User: How does this antibody Fv sit on its target, a DUF4352 domain-containing protein from Candidatus Pacearchaeota?

Target: MVEEGVTKFGKNIKLVCDDVNFEASYSAGTISIANTGNVPIFRVSLQMTTGGNYQTKDITEFSGGSSWPTNGLNQGGTFSGTIDVGSAEKIIVSPILIGTSAKGKKTFICGGQYGQELAV

Starting design: VH: QVHLVQSGAEVKKPGASVKVSCKASGYIFTVYLIHWVRQAPGQRLEWMGWITHKKGQTRYSQKFQDRVTITRDTSASTAYMELSSLRSEDTAVYYCALNWVDDNDELKWIWGQGTMVTVSS VL: DIVMTQSPDSLAVSLGERATINCKSSQNLLNSIEKINKLAWYQQKPGQPPKLLFYWASKRASGVPDRFSGSGSGTDFTLTISSLQAEDVAVYYCHQDFTERPTFGGGTKVEIK

Modelled complex:
Amino acid sequence: MVEEGVTKFGKNIKLVCDDVNFEASYSAGTISIANTGNVPIFRVSLQMTTGGNYQTKDITEFSGGSSWPTNGLNQGGTFSGTIDVGSAEKIIVSPILIGTSAKGKKTFICGGQYGQELAV
Amino acid sequence: QVHLVQSGAEVKKPGASVKVSCKASGYIFTVYLIHWVRQAPGQRLEWMGWITHKKGQTRYSQKFQDRVTITRDTSASTAYMELSSLRSEDTAVYYCALNWVDDNDELKWIWGQGTMVTVSS
Amino acid sequence: DIVMTQSPDSLAVSLGERATINCKSSQNLLNSIEKINKLAWYQQKPGQPPKLLFYWASKRASGVPDRFSGSGSGTDFTLTISSLQAEDVAVYYCHQDFTERPTFGGGTKVEIK
Repeated sequence: MVEEGVTKFGKNIKLVCDDVNFEASYSAGTISIANTGNVPIFRVSLQMTTGGNYQTKDITEFSGGSSWPTNGLNQGGTFSGTIDVGSAEKIIVSPILIGTSAKGKKTFICGGQYGQELAV
Repeated sequence: QVHLVQSGAEVKKPGASVKVSCKASGYIFTVYLIHWVRQAPGQRLEWMGWITHKKGQTRYSQKFQDRVTITRDTSASTAYMELSSLRSEDTAVYYCALNWVDDNDELKWIWGQGTMVTVSS
Repeated sequence: DIVMTQSPDSLAVSLGERATINCKSSQNLLNSIEKINKLAWYQQKPGQPPKLLFYWASKRASGVPDRFSGSGSGTDFTLTISSLQAEDVAVYYCHQDFTERPTFGGGTKVEIK
């Protein structure tokens, strides 16, 4: 059994994370995201941290995030939406990419160093 | 190294209130939770609520939300849990605990020694 | 609230033998985005506060002996002690923090047969 690879732009999708550039901010209940690079951002995940508790959701799981562009936030695109982060005191915003595998389209989260930490 | 020291044992009558303190020594360089958890003799651990370090936001167990109040005094590095309208079934050991994820993405829990609260007529 | 059900309630095991503790949750504890099961295991000895053994189902906490292992996903989880030692006599609890209102299982008392 061979594990399926996910590719984008002819390379392993994990390597595409190095090419993603974005700016994010959170203020007064509103998240703002700008794609400052040339890689489309299919979606973003929000990791909402309350002490030792992590609550991670896709941006489209929030009512204010439902207007995220269906095919992703393209180069130069911006998004703004009201996001209720509950009791969180820290947010990490991570890009979600979409690529191709042998079984069709598959998403990949650019986590760790590729995420942007926002104070709440 | 973070350590928690709780206030001493209490004996209360039904209908009274009890306020248990939890003093921390040491420092945590990130956001953290302060939990209160109780355990009646021979019973399971029972989560009561938490308070966030930075903003002091609270969440309470549905069972206790009408009777429990959790507060903190950041200048004294001390958290408090107050339980009102005490009943005999509130006889338990009450624990405070700190909870966070450290710089190595490791989950941390540090527990106080527990405070015995006895409710008897 | 999420109900956590442990089995068995008590378990007697000979020294050096395997002990297996099961925990079932009333709902799926897997966060599909993080790929993390929000389940922890605690050990509690008489007169002591709980001690964290495993978190996120299978991640070992610091200082936990290799004879302990955590496994499972979704709603079914297992704590295993491969070769029971005398110091492992304790009550073991599973615990979920999938929601903002964490809950504990009923506990499994492990004794030497």

Model: All structures and binding effects here are computed, not measured. Numbering is sequential along each chain; H: and L: mark heavy and light chain residues, and target residues have no prefix.

The heavy chain's first two CDR loops gather around T50, S87 and E89, while its third covers the G51–G52 turn. The light chain follows the adjoining strand from Y54 to D58. Each variant is compared with the reference, the best design so far.

User: Does the variant with H:T52N and L:E34H bind less or more avidly than the starting design?

Model: Far less avidly, by prediction. In the reference, H:T52 hydrogen-bonds to E89, and L:E34 to both the side chain and backbone of T56. Either mutation could disturb these bonds, but the variant has no reliable pose to show which.

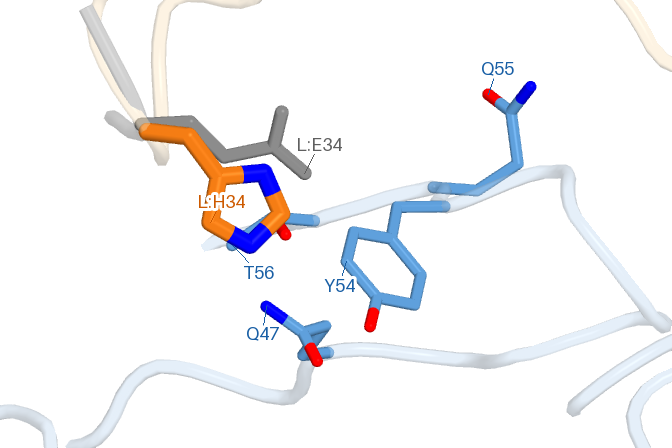
L:E34H near Y54 and T56, overlaid on the reference pose, with the old side chain gray, the new one orange and target residues blue. Here and below, any dashes link polar atoms that lie close in one sampled model; some don't hold up in repeat predictions, and the text doesn't count them.

User: My colleague thinks H:V31I with L:E34D binds more poorly than the reference. Is that true?

Model: No, it is predicted to bind more strongly and becomes the reference. The larger H:I31 keeps its packing on E89 and also reaches K90. The shorter L:D34 gives up Y54 and the T56 backbone bond but still hydrogen-bonds to T56. A short carboxylate seems sufficient there, though either mutation could supply the gain.

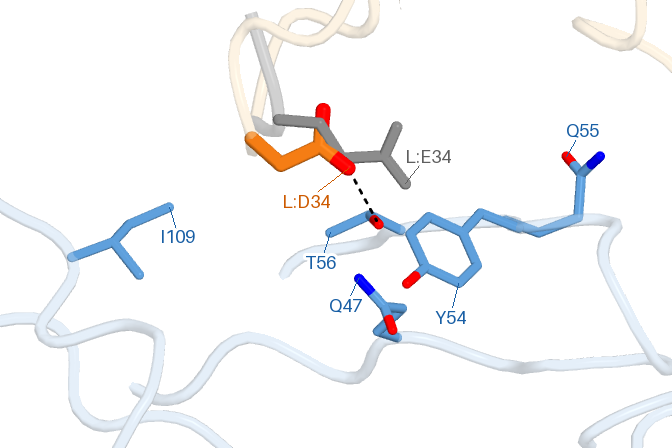
L:E34D beside Y54, Q55 and T56.

User: Identify the impact of L:I36D and L:T99V on binding strength.

Model: Predicted strength decreases sharply. L:D36 gains a hydrogen bond to Y54 where isoleucine had no steady contact, and L:V99 grazes only Q55 where threonine also brushed N53. Elsewhere, H:V101 leaves Y54, L:K38 loses its bond to the Y54 backbone, and L:D97 loses its backbone bond to N53. The new bond apparently cannot offset that loosening.

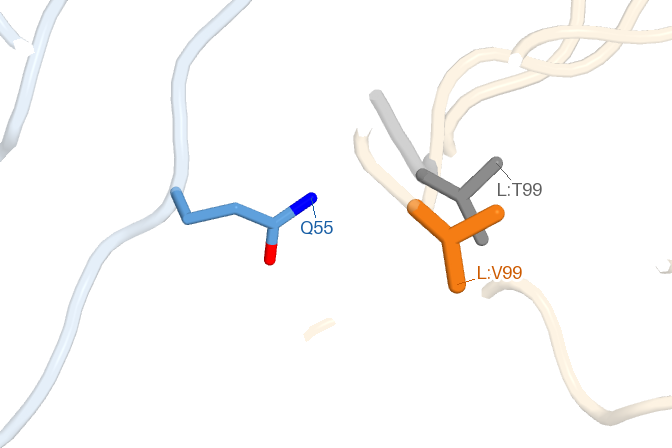
L:T99V near Q55.

User: How does binding shift, if at all, with L:D34Y and L:K38I?

Model: It shifts far downward in the model, leaving no trustworthy pose. Tyrosine puts a bulky ring where L:D34 bonds to T56, and isoleucine cannot donate the side-chain bond L:K38 makes to the Y54 backbone. Both changes plausibly loosen the hold on this strand.

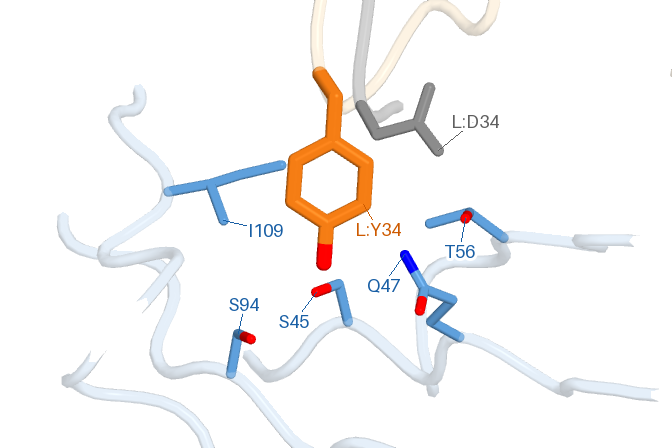
L:D34Y near Q47, T56 and I109, overlaid on the reference pose.

User: Is the H:Y32L, H:K55R variant a less or more avid binder?

Model: Much less avid, as computed, and its placement is uncertain. H:Y32 only skims G51, whereas H:K55 packs on E89, bonds to it through backbone, and bonds to the V120 backbone. Arginine keeps the charge, so its broader tip may fit poorly, or the lost aromatic ring may support CDR-H1.

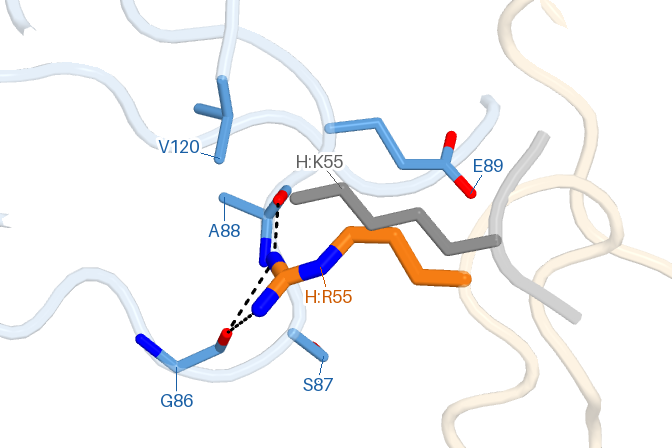
H:K55R near S87, E89 and V120.

User: Is my colleague right that H:T52R with L:T99L binds more poorly?

Model: Yes, far more poorly in the prediction, with no dependable pose. Arginine might seem a natural partner for acidic E89, but the compact H:T52 already bonds to it and packs against it, so a long side chain may not fit. L:T99, which lightly touches N53 and Q55, also loses its hydroxyl.

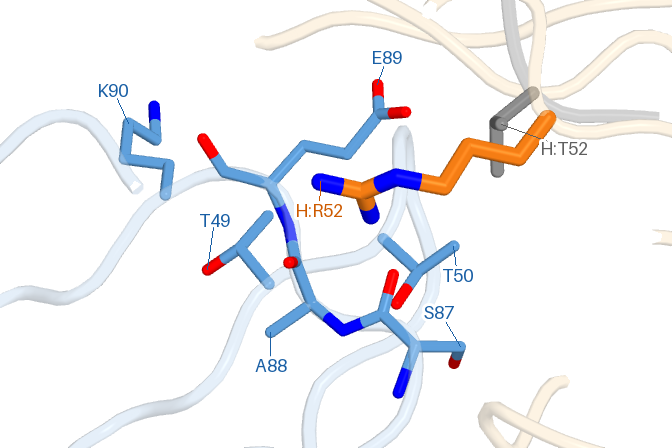
H:T52R near T50, S87 and E89, overlaid on the reference pose.

User: What impact do H:L107Y and L:K38H have?

Model: Predicted binding strength increases, and this becomes the reference. H:Y107 packs on G52 as leucine did, and glycine's exposed backbone may suit a flat ring. L:H38 trades lysine's bond to the Y54 backbone for packing against Y54, so that bond appears dispensable. Neither mutation can be credited alone.

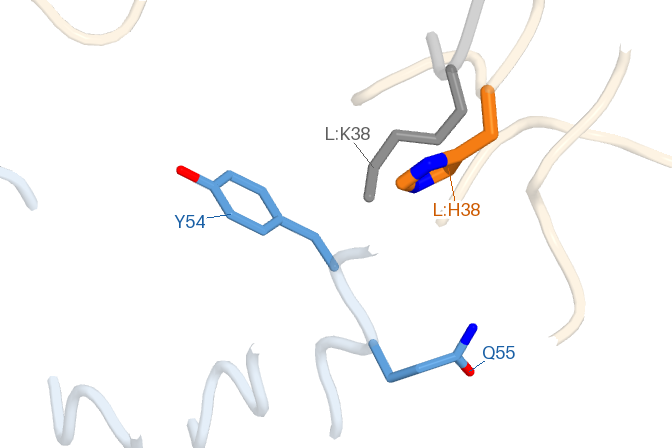
L:K38H beside Y54 and Q55.

User: Which way, if any, does binding shift with H:Y32F and H:T52I?

Model: Steeply downward, by prediction, and the pose is unresolved. H:Y32, at the fringe of G51, loses only its hydroxyl. H:T52, packed on E89 in this reference, becomes larger and nonpolar, probably a poor match for a carboxylate.

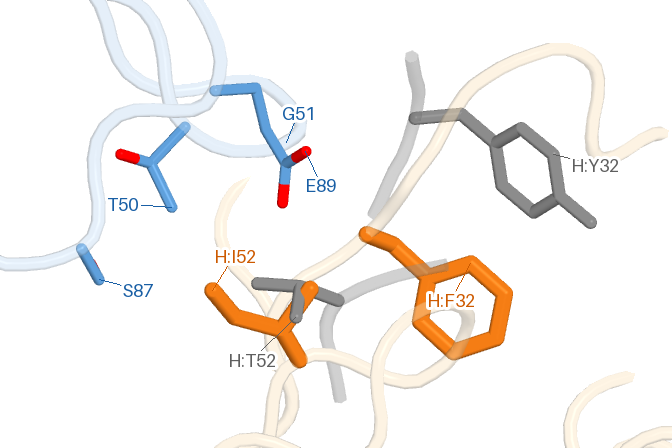
H:T52I and H:Y32F near G51 and E89.

User: Does H:N99K with L:D34L bind less or more avidly?

Model: It is expected to bind far less avidly, and no convincing pose emerges. H:N99 packs on G52 and bonds to its backbone through both main chain and side chain, an arrangement lysine is unlikely to reproduce. Leucine roughly matches the shape of L:D34 but cannot accept its hydrogen bond from T56.

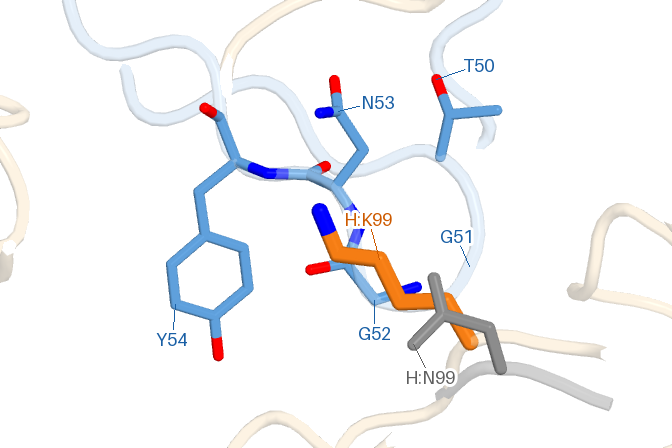
H:N99K near G51, G52 and N53, overlaid on the reference pose.

User: My colleague expects poorer binding from H:Y107F with L:T99N. Do the predictions agree?

Model: Yes, they show a large loss and no settled pose. H:Y107, against G52, keeps its ring but loses its hydroxyl, while L:T99, just touching N53 and Q55, stays polar but loses its beta branch. These contacts do not explain so large a drop.

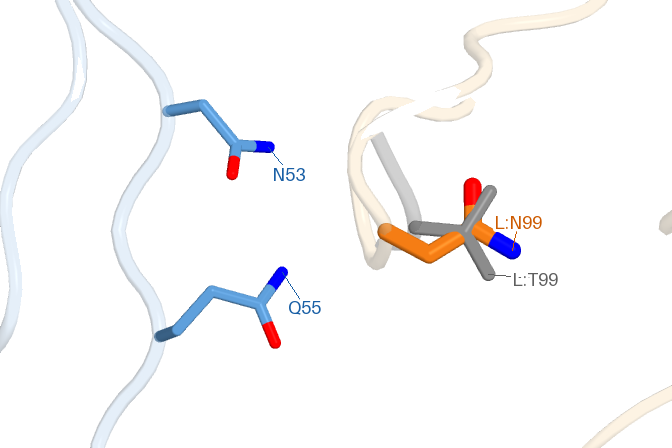
L:T99N near N53 and Q55, overlaid on the reference pose.

User: Identify the effect of H:W100T and H:V101N.

Model: Modelled binding strength decreases greatly, with the pose left in doubt. H:V101 offers Y54 a nonpolar surface that asparagine would make polar. H:W100 makes only glancing contact with G51 and G52, but its large ring may help shape CDR-H3.

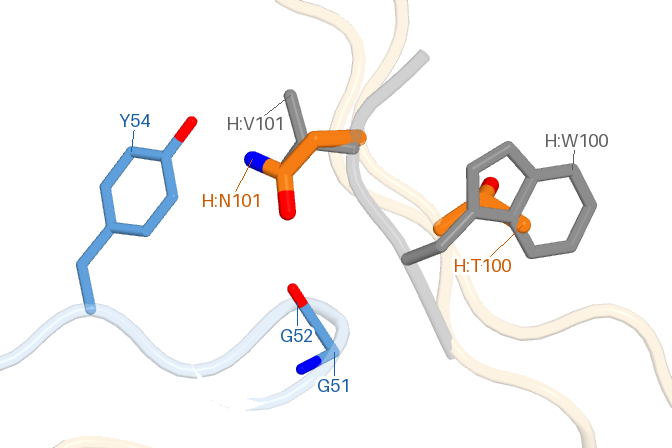
H:V101N and H:W100T near G51, G52 and Y54, overlaid on the reference pose.

User: How does binding shift with H:L33G and L:F98I?

Model: It shifts far downward in the prediction, without a credible pose. Glycine removes the side chain that H:L33 rests on T50 and G51, probably leaving a gap. L:F98 bonds to Q55 through its backbone, which isoleucine could also do unless its branching alters the loop.

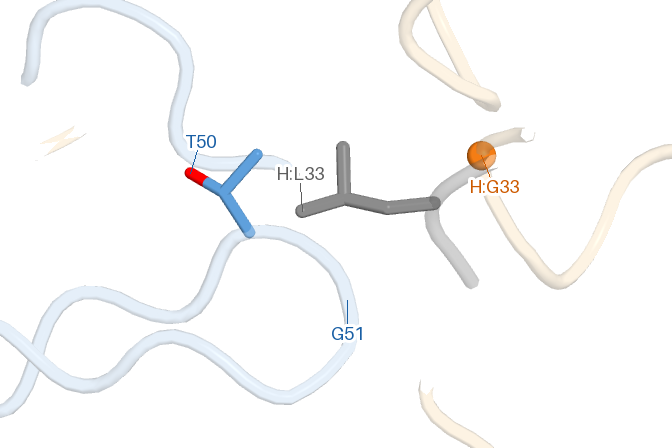
H:L33G near T50 and G51, overlaid on the reference pose.

User: Is binding less or more avid with H:I31T and H:V101L?

Model: More avid, as predicted, making this the reference. H:I31 packs on T49 and E89 beforehand, whereas H:T31 hydrogen-bonds to E89. H:L101 keeps valine's contact with Y54 and extends to G52. H:Q57 also gains packing on S87 and bonds to E89 and the S87 backbone. A hydroxyl for the acid and a longer nonpolar side chain for the ring both make sense, though their contributions cannot be separated.

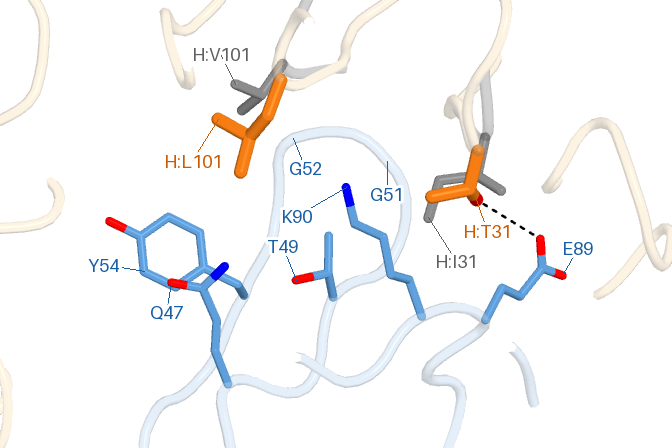
H:V101L and H:I31T near G52, Y54 and E89.

User: Is it true, as my colleague thinks, that L:D97Y with L:T99I binds more poorly?

Model: Yes, predicted binding is weaker. In the reference, L:D97 and L:T99 both bond to N53 through their backbones. Both bonds disappear, with L:Y97 only brushing N53 and L:I99 brushing Q55. H:Q57 also loses its bonds to S87 and E89, and L:W56 leaves Y54. The larger side chains may displace CDR-L3 and tilt the binder.

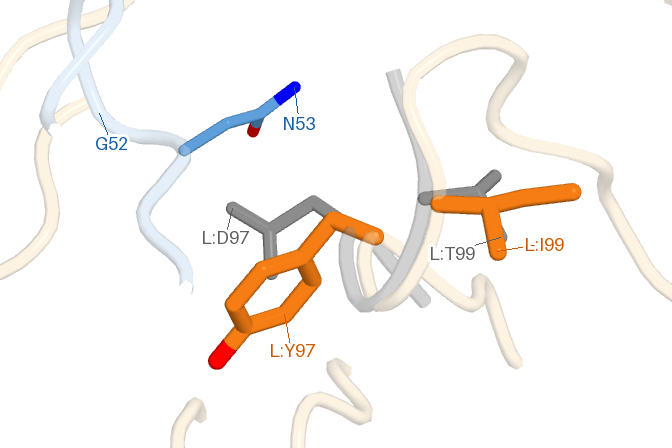
L:D97Y and L:T99I near G52 and N53.

User: Which design is best overall?

Model: The one carrying H:V31T, H:V101L, H:L107Y, L:E34D and L:K38H. It is predicted to bind far better than the start, and its modelled interface is confident.

Final design: VH: QVHLVQSGAEVKKPGASVKVSCKASGYIFTTYLIHWVRQAPGQRLEWMGWITHKKGQTRYSQKFQDRVTITRDTSASTAYMELSSLRSEDTAVYYCALNWLDDNDEYKWIWGQGTMVTVSS VL: DIVMTQSPDSLAVSLGERATINCKSSQNLLNSIDKINHLAWYQQKPGQPPKLLFYWASKRASGVPDRFSGSGSGTDFTLTISSLQAEDVAVYYCHQDFTERPTFGGGTKVEIK

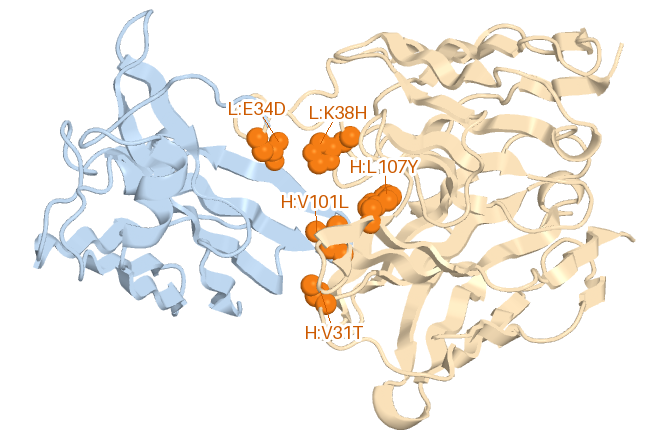
The final complex, with the target pale blue, the binder pale orange and side chains that differ from the start as orange spheres.

User: What does this target want from a binder?

Model: The predictions favor hydrogen-bonding partners around E89: small hydroxyls at H:T31 and H:T52, the amide of H:Q57, and H:K55, which also reaches V120. At T50 and the glycine turn, they favor packing from H:L33, H:W50 and H:Y107, with H:N99 bonding to the G52 backbone. Y54 suits nonpolar or ring-shaped neighbors, namely H:L101, L:H38 and L:W56. T56 suits the short polar L:N31 and L:D34, while L:D97 and L:T99 hold N53 through their backbones.

They disfavor replacing H:T52, putting rings or nonpolar side chains at L:34, and shrinking H:L33. Variants altering H:Y32, H:W100 or L:T99 also fare worse, so light contact does not imply freedom to mutate. Because every variant pairs mutations, these single-position preferences remain inferences.